The target is a phage head-tail adaptor: MQAGLLTEIISFLRSETVRDTLGGTSEKWIEVLKKRACVRFKSGVRREVNSEILNSFSITITIRYCKDINEKMRIEYENRKYNILSINRDRKQQSTVIEAEVVNE

The starting binder is a nanobody (VHH): QVQLQESGGGSVQAGGSLKLSCAASGRTISKDFMGWFRQAPGQDREFVATINPNGYTLYADSVKGRFTISRDNAKNTGYLQMNSLKPEDTAVYYCAAGLVGGLYDEDDYDYWGQGTQVTVSS

A model of the two together, with the target as the first chain:
């Protein structure tokens, strides 16, 4: 794995449950990791969900081999959040390739 | 040249306390992850704690409730308060810092100290 190709920095977020002062609970996304990465954008994909049309933007992210991430985390890059769709680890290349899709808010 | 210098190590009886310091020079750490790792003889280096630039902290399960990581950006220094020490905490403790870092992977941090010995007697 050539480290010089990892020119970007991305953040991995983990969801934590927090309680407010009124006894309610909510989800808070906490930055738990920053990694050097190669980021490649894919073209947007339109899809229909529950009779709505949603724009879906996806990225492919390559980092070095990493066991400490999972699909329940989110990625933050350039002020956008992405859901992780897949994580493919390759011991030969010492790399991890992540497919991710923007979180529509 | 960036340097991290640990201090505050030493010997203590089980149940005692120590506070480690990690002074940084050559770089302002206010935007860095800072972390503490430890290595006992014959073991791999293991994660102890990390603090992100916003003040969120994470701890290894083995130290939760006993150790507290903190930082003082005005002094460019990180800290690890270690309470209720056990013989199993005996190790060389290393400070780490960098724009990348966080969770358990030591390879993420750009800068490392030389380590300080902590020995806990039963």

The site lies mostly on the target's strands, running from Ile30 through Glu31, Val32, Leu33, Lys34 and Lys35 to Arg36, and taking in Ile9, Arg14, Glu16 and the loop residue Asp68. Numbering is sequential along each chain and follows no antibody scheme. All structures and outcomes here are predictions, with no measured affinities behind them. Each trial mutates the template, meaning the best design so far.

What does N52Y, in the binder's CDR2, do?

Result: It ranks worse, and the template stands. Asn52 hydrogen bonds to the backbone of target Glu31. Tyrosine may be too large for that role, but the mutant cannot be placed reliably, so its contacts are unknown.

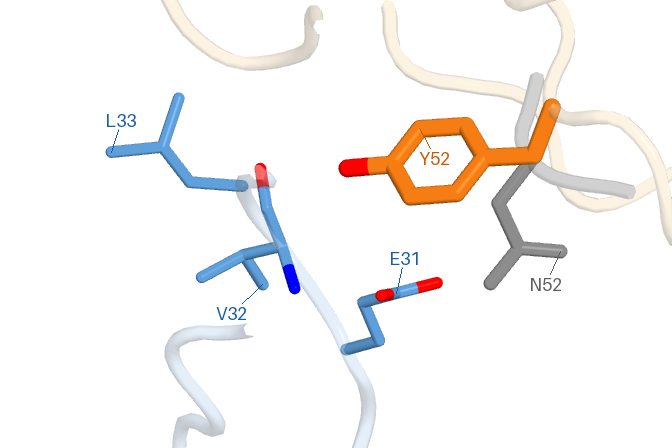
N52Y beside target Glu31, Val32 and Leu33, with the old side chain gray, the new one orange and target residues blue. Dashes in these pictures mark polar contacts in a single prediction; only those that persist from model to model count as bonds in the text.

How does CDR3 respond to L103P?

Result: Predicted affinity rises sharply, and this becomes the template. Leu103 packs against target Val32 and Leu33 and shares a backbone hydrogen bond with Val32; proline keeps only the Leu33 contact. Meanwhile, binder Asp105 no longer sits close to the like-charged target Asp68. Less repulsion and a stiffer loop may outweigh the lost bond.

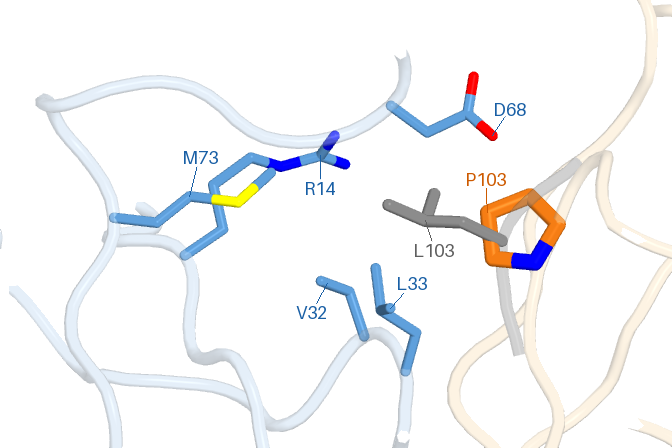
L103P with target Val32, Leu33 and Asp68.

What comes of adding a hydroxyl in CDR1, with F33Y?

Result: The mutation is predicted to be neutral, so Phe33 stays. Both rings lie against the target from Glu31 to Lys34, and tyrosine adds hydrogen bonds to Glu31 and the Leu33 backbone. These perhaps only repay the cost of taking the hydroxyl out of water.

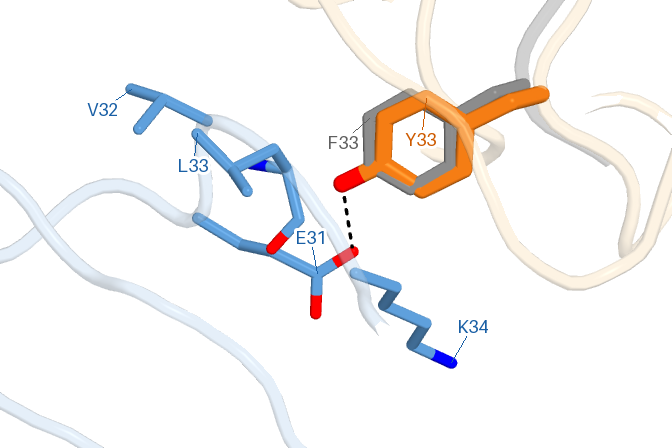
F33Y with target Glu31 through Lys34.

What happens with G101L, in CDR3?

Result: The mutant is predicted to bind far worse and is dropped. Gly101 hydrogen bonds to target Lys34, backbone to backbone. Leucine gives no dependable model of the complex; possibly so close an approach leaves no room for a side chain.

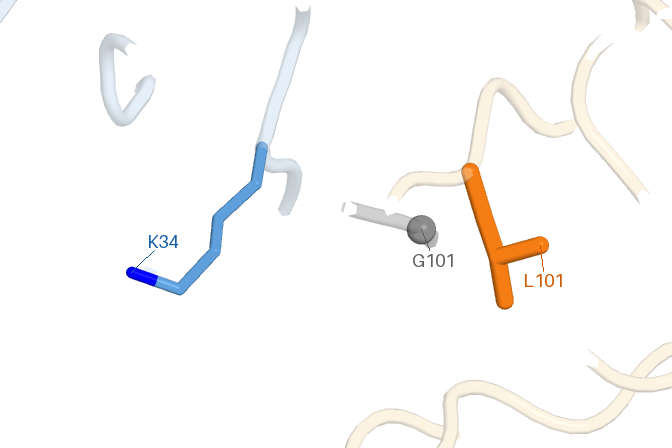
G101L with target Lys34.

Where does L58Q, in CDR2, rank?

Result: It ranks higher and joins Pro103 in the template. Leu58 simply rests against target Val32. Glutamine preserves that contact while hydrogen bonding to the Val32 backbone and to target Arg14, so its amide appears to use polar partners that leucine cannot.

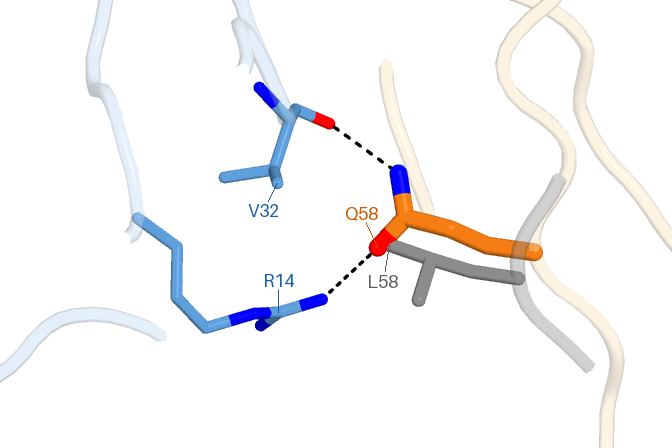
L58Q with target Arg14 and Val32.

How does G102H, in CDR3, fare?

Result: Predicted affinity falls steeply, and glycine stays. Gly102 only grazes target Val32 and Leu33, whereas histidine packs against Leu33 and Asp68 and hydrogen bonds to the latter. However, binder Gln58, Val100 and Tyr104 lose their packing with target Val32, Arg36 and Asp68, respectively. The added bulk seems to unseat its neighbours.

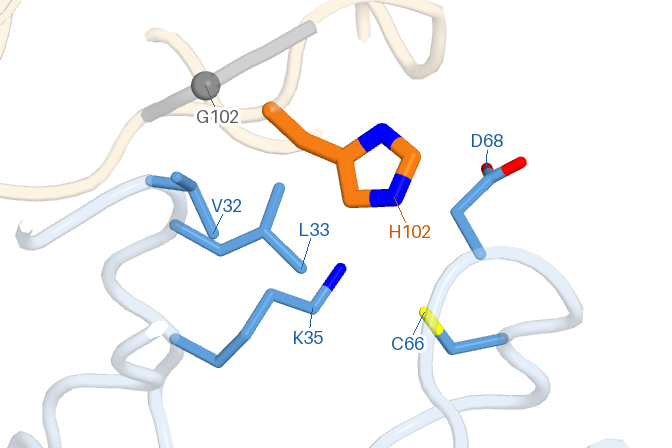
G102H with target Val32, Leu33 and Asp68.

What does histidine do one position earlier, as G101H?

Result: It ranks far lower than the template. With no trustworthy placement, we cannot tell what becomes of the backbone bond to target Lys34, though the ring could crowd it.

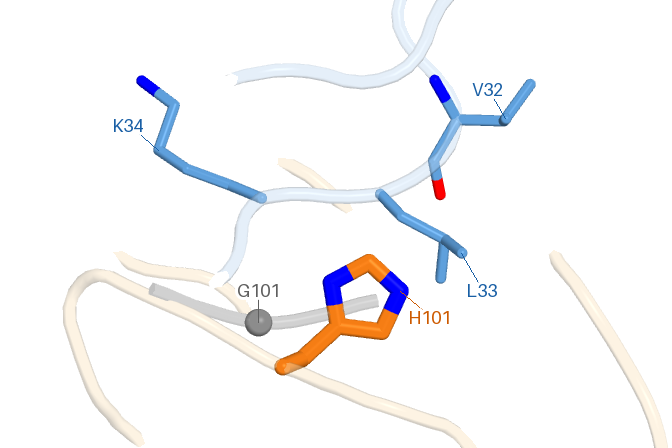
G101H with target Val32, Leu33 and Lys34.

What follows from removing a CDR3 hydroxyl, with Y104F?

Result: Predicted affinity hardly moves, and Tyr104 is retained. Either ring lies against target Asp68, suggesting that the hydroxyl contributes little. Binder Leu99 loses its contact with target Ile9 at no evident cost.

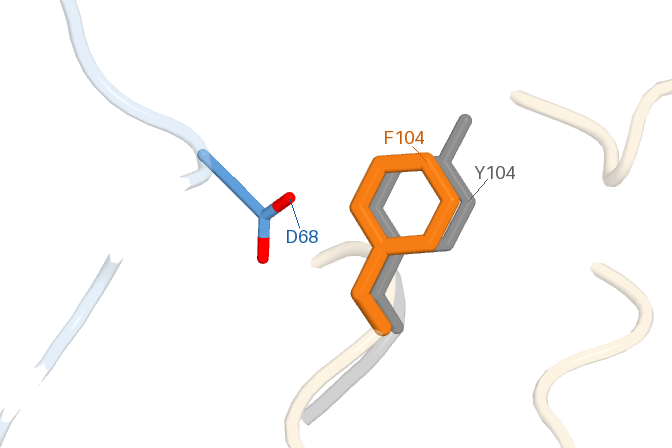
Y104F with target Asp68.

What is the effect of Y56S, in CDR2?

Result: This design is predicted to bind much worse and is set aside. In the template, Tyr56 hydrogen bonds to target Glu16 and packs against Glu16 and Ile30. Serine scarcely reaches Ile30 and Glu31, and binder Phe33 and Leu99 lose their packing with target Val32 and Ile9. The ring probably supplies both reach and nonpolar surface.

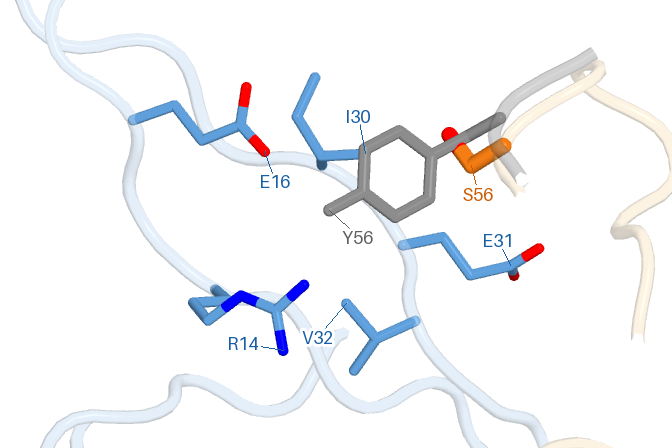
Y56S with target Glu16, Ile30 and Glu31.

How does G101W, in CDR3, compare with the template?

Result: It ranks far worse and is discarded. The bound arrangement is uncertain, but the largest side chain plausibly obstructs the pairing that glycine makes with the target's Lys34 backbone.

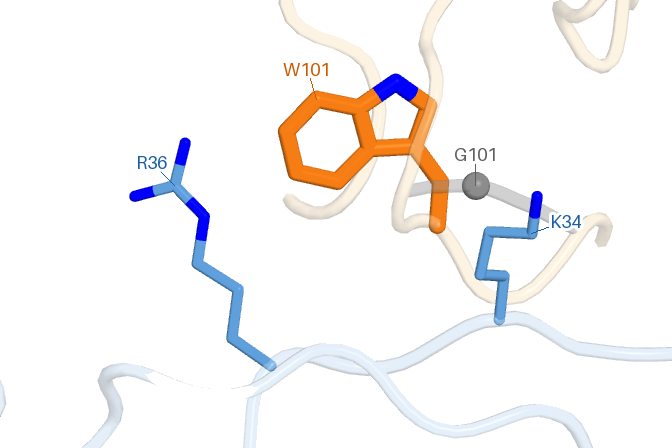
G101W with target Lys34 and Arg36.

And a negative charge there, G101D?

Result: The mutation is predicted to be strongly deleterious, so Gly101 remains. Aspartate might seem a match for target Lys34, yet no convincing complex emerges. Glycine's bond is to that lysine's backbone, and its small size or conformational freedom likely matters more than charge.

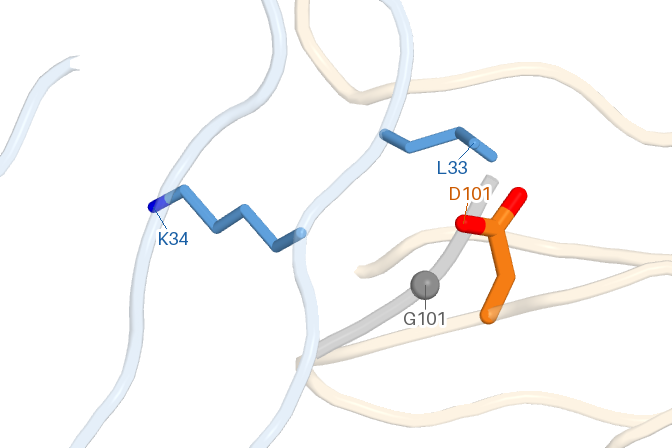
G101D with target Leu33 and Lys34.

What does aspartate do in CDR2, as Y56D?

Result: Predicted affinity falls, and the template keeps Tyr56. Aspartate still contacts target Ile30 but gives up the hydrogen bond and packing with Glu16, whose charge may repel it. Binder Leu99 also loses touch with target Ile9.

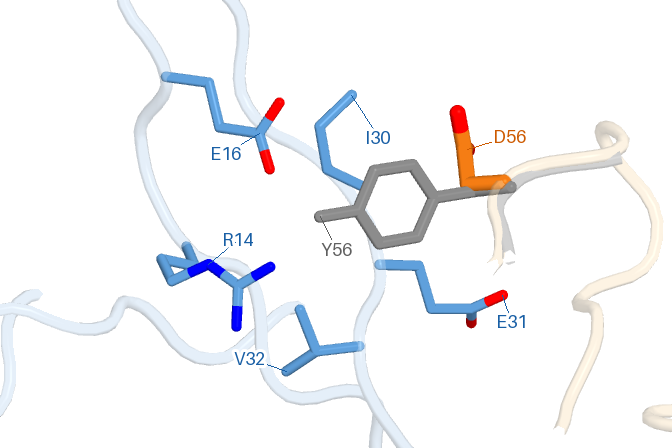
Y56D with target Glu16 and Ile30.

What if CDR3 gives up a charge, through D108I?

Result: The design ranks about the same, and the template is unchanged. Asp108 packs against target Lys35 and forms salt bridges with Lys35 and Arg64, while isoleucine only brushes Leu33 through Lys35. Salt bridges compete with hydration, which may be why losing these costs so little.

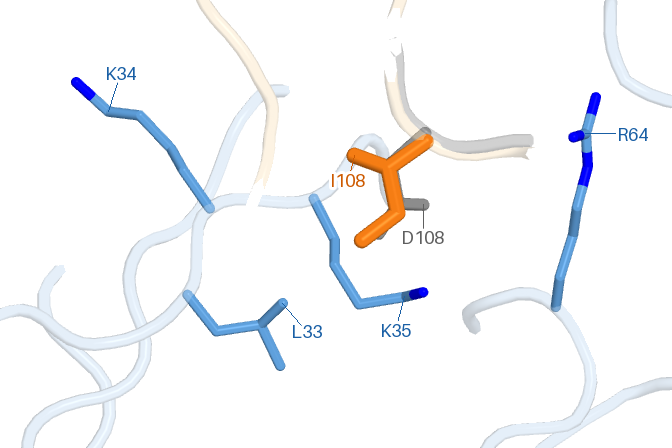
D108I with target Lys35 and Arg64.

What about lengthening the neighbouring acid, with D107E?

Result: This is predicted to be neutral and is not carried forward. Both acids make only glancing contact with target Arg64. Binder Asp105 loses a salt bridge to that arginine without apparent penalty.

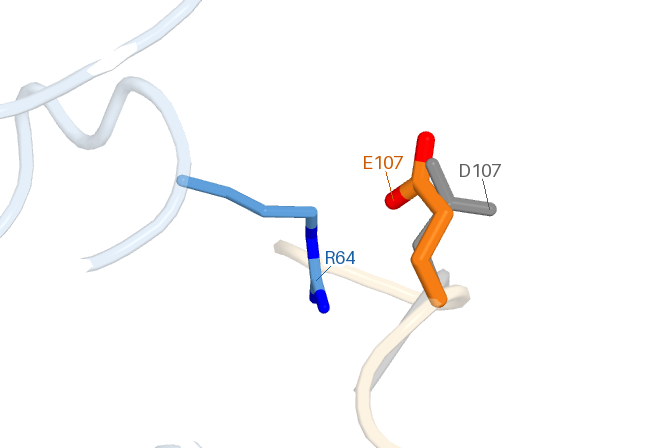
D107E with target Arg64.

Where does G102T, in CDR3, leave the design?

Result: It ranks much lower and is not kept. Threonine exchanges glycine's light touch on target Val32 and Leu33 for packing against Asp68, and binder Gln58 stops packing against Val32. Even a modest side chain here seems to disturb the fit of CDR2.

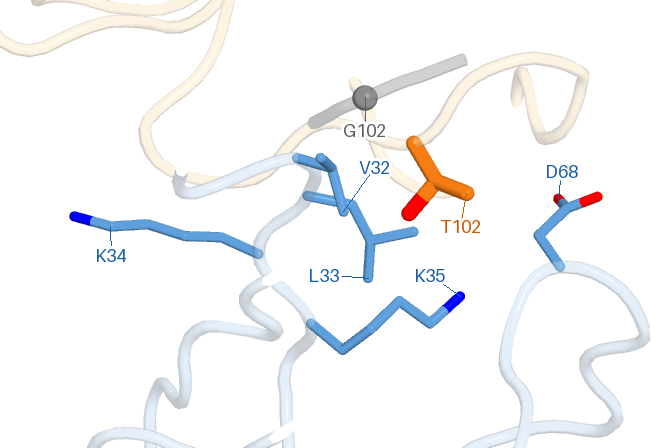
G102T with target Val32, Leu33 and Asp68.

What does V100T, in CDR3, bring?

Result: The mutant is predicted to bind better and becomes the template. Valine contacts target Ile9, Lys35 and Arg36; threonine contacts Ile9, Lys34 and Lys35. A similarly branched but more polar side chain may suit these charged surroundings, although no new hydrogen bond from threonine explains the gain.

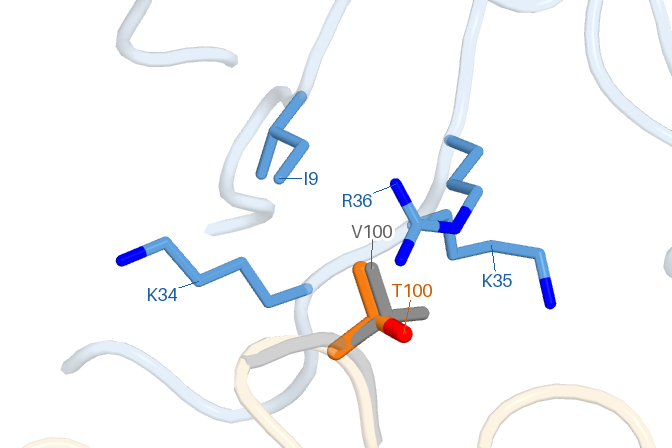
V100T with target Ile9, Lys34, Lys35 and Arg36.

How does this template take G102L, in CDR3?

Result: Predicted affinity falls a long way, and the mutation is dropped. Where glycine made little contact, leucine presses against target Leu33, Lys35, Cys66 and Asp68, and binder Asn54 gains a hydrogen bond to the target's Glu31 backbone. But binder Phe33 loses its packing with Glu31 and Val32, as does Gln58 with Val32. The new contacts apparently displace more valuable ones.

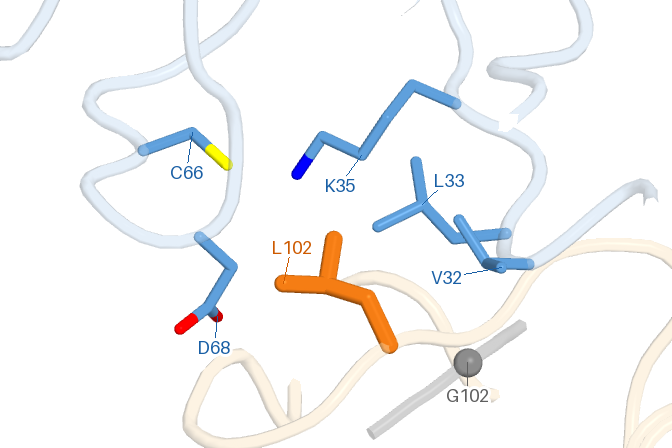
G102L with target Val32, Leu33, Lys35, Cys66 and Asp68.

The best design overall, L58Q/V100T/L103P, ranks far better than the start and has a confidently modelled interface: QVQLQESGGGSVQAGGSLKLSCAASGRTISKDFMGWFRQAPGQDREFVATINPNGYTQYADSVKGRFTISRDNAKNTGYLQMNSLKPEDTAVYYCAAGLTGGPYDEDDYDYWGQGTQVTVSS

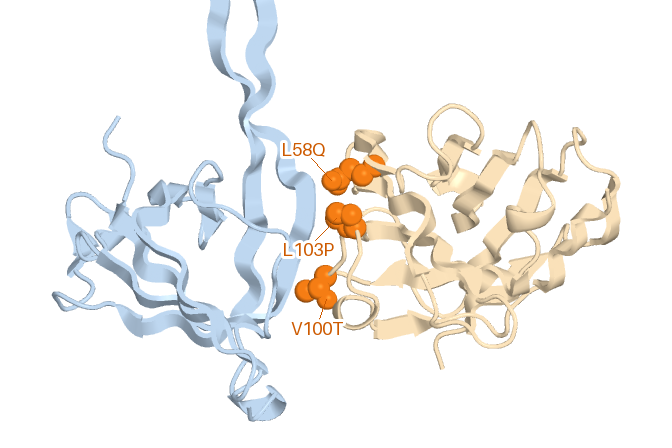
The final complex, with the target pale blue, the binder pale orange and the L58Q/V100T/L103P side chains as orange spheres.

So what does this target want from a binder? The predictions favor a close fit along its Ile30 to Arg36 stretch, with binder Asn52, Gln58 and Gly101 hydrogen bonding to the backbone of target Glu31, Val32 and Lys34, respectively. Around these bonds, either phenylalanine or tyrosine serves at binder position 33, while position 56 favors a tyrosine that spans target Ile30 and Glu16. In the final model, Tyr56 also hydrogen bonds to target Arg14, which Gln58 no longer does.

In CDR3, the predictions favor a small polar threonine at 100, glycines at 101 and 102, and proline at 103, whose large benefit may owe more to loop shape than to direct contact. Binder Asp105 and Asp108 pair with target Lys35, and Asp110 with Arg36, though the charge at 108 appears dispensable, as does the hydroxyl of binder Tyr104.

The predictions disfavor tyrosine at binder position 52, short polar or acidic replacements at 56, and every side chain tried at 101 or 102, even those that add contacts of their own.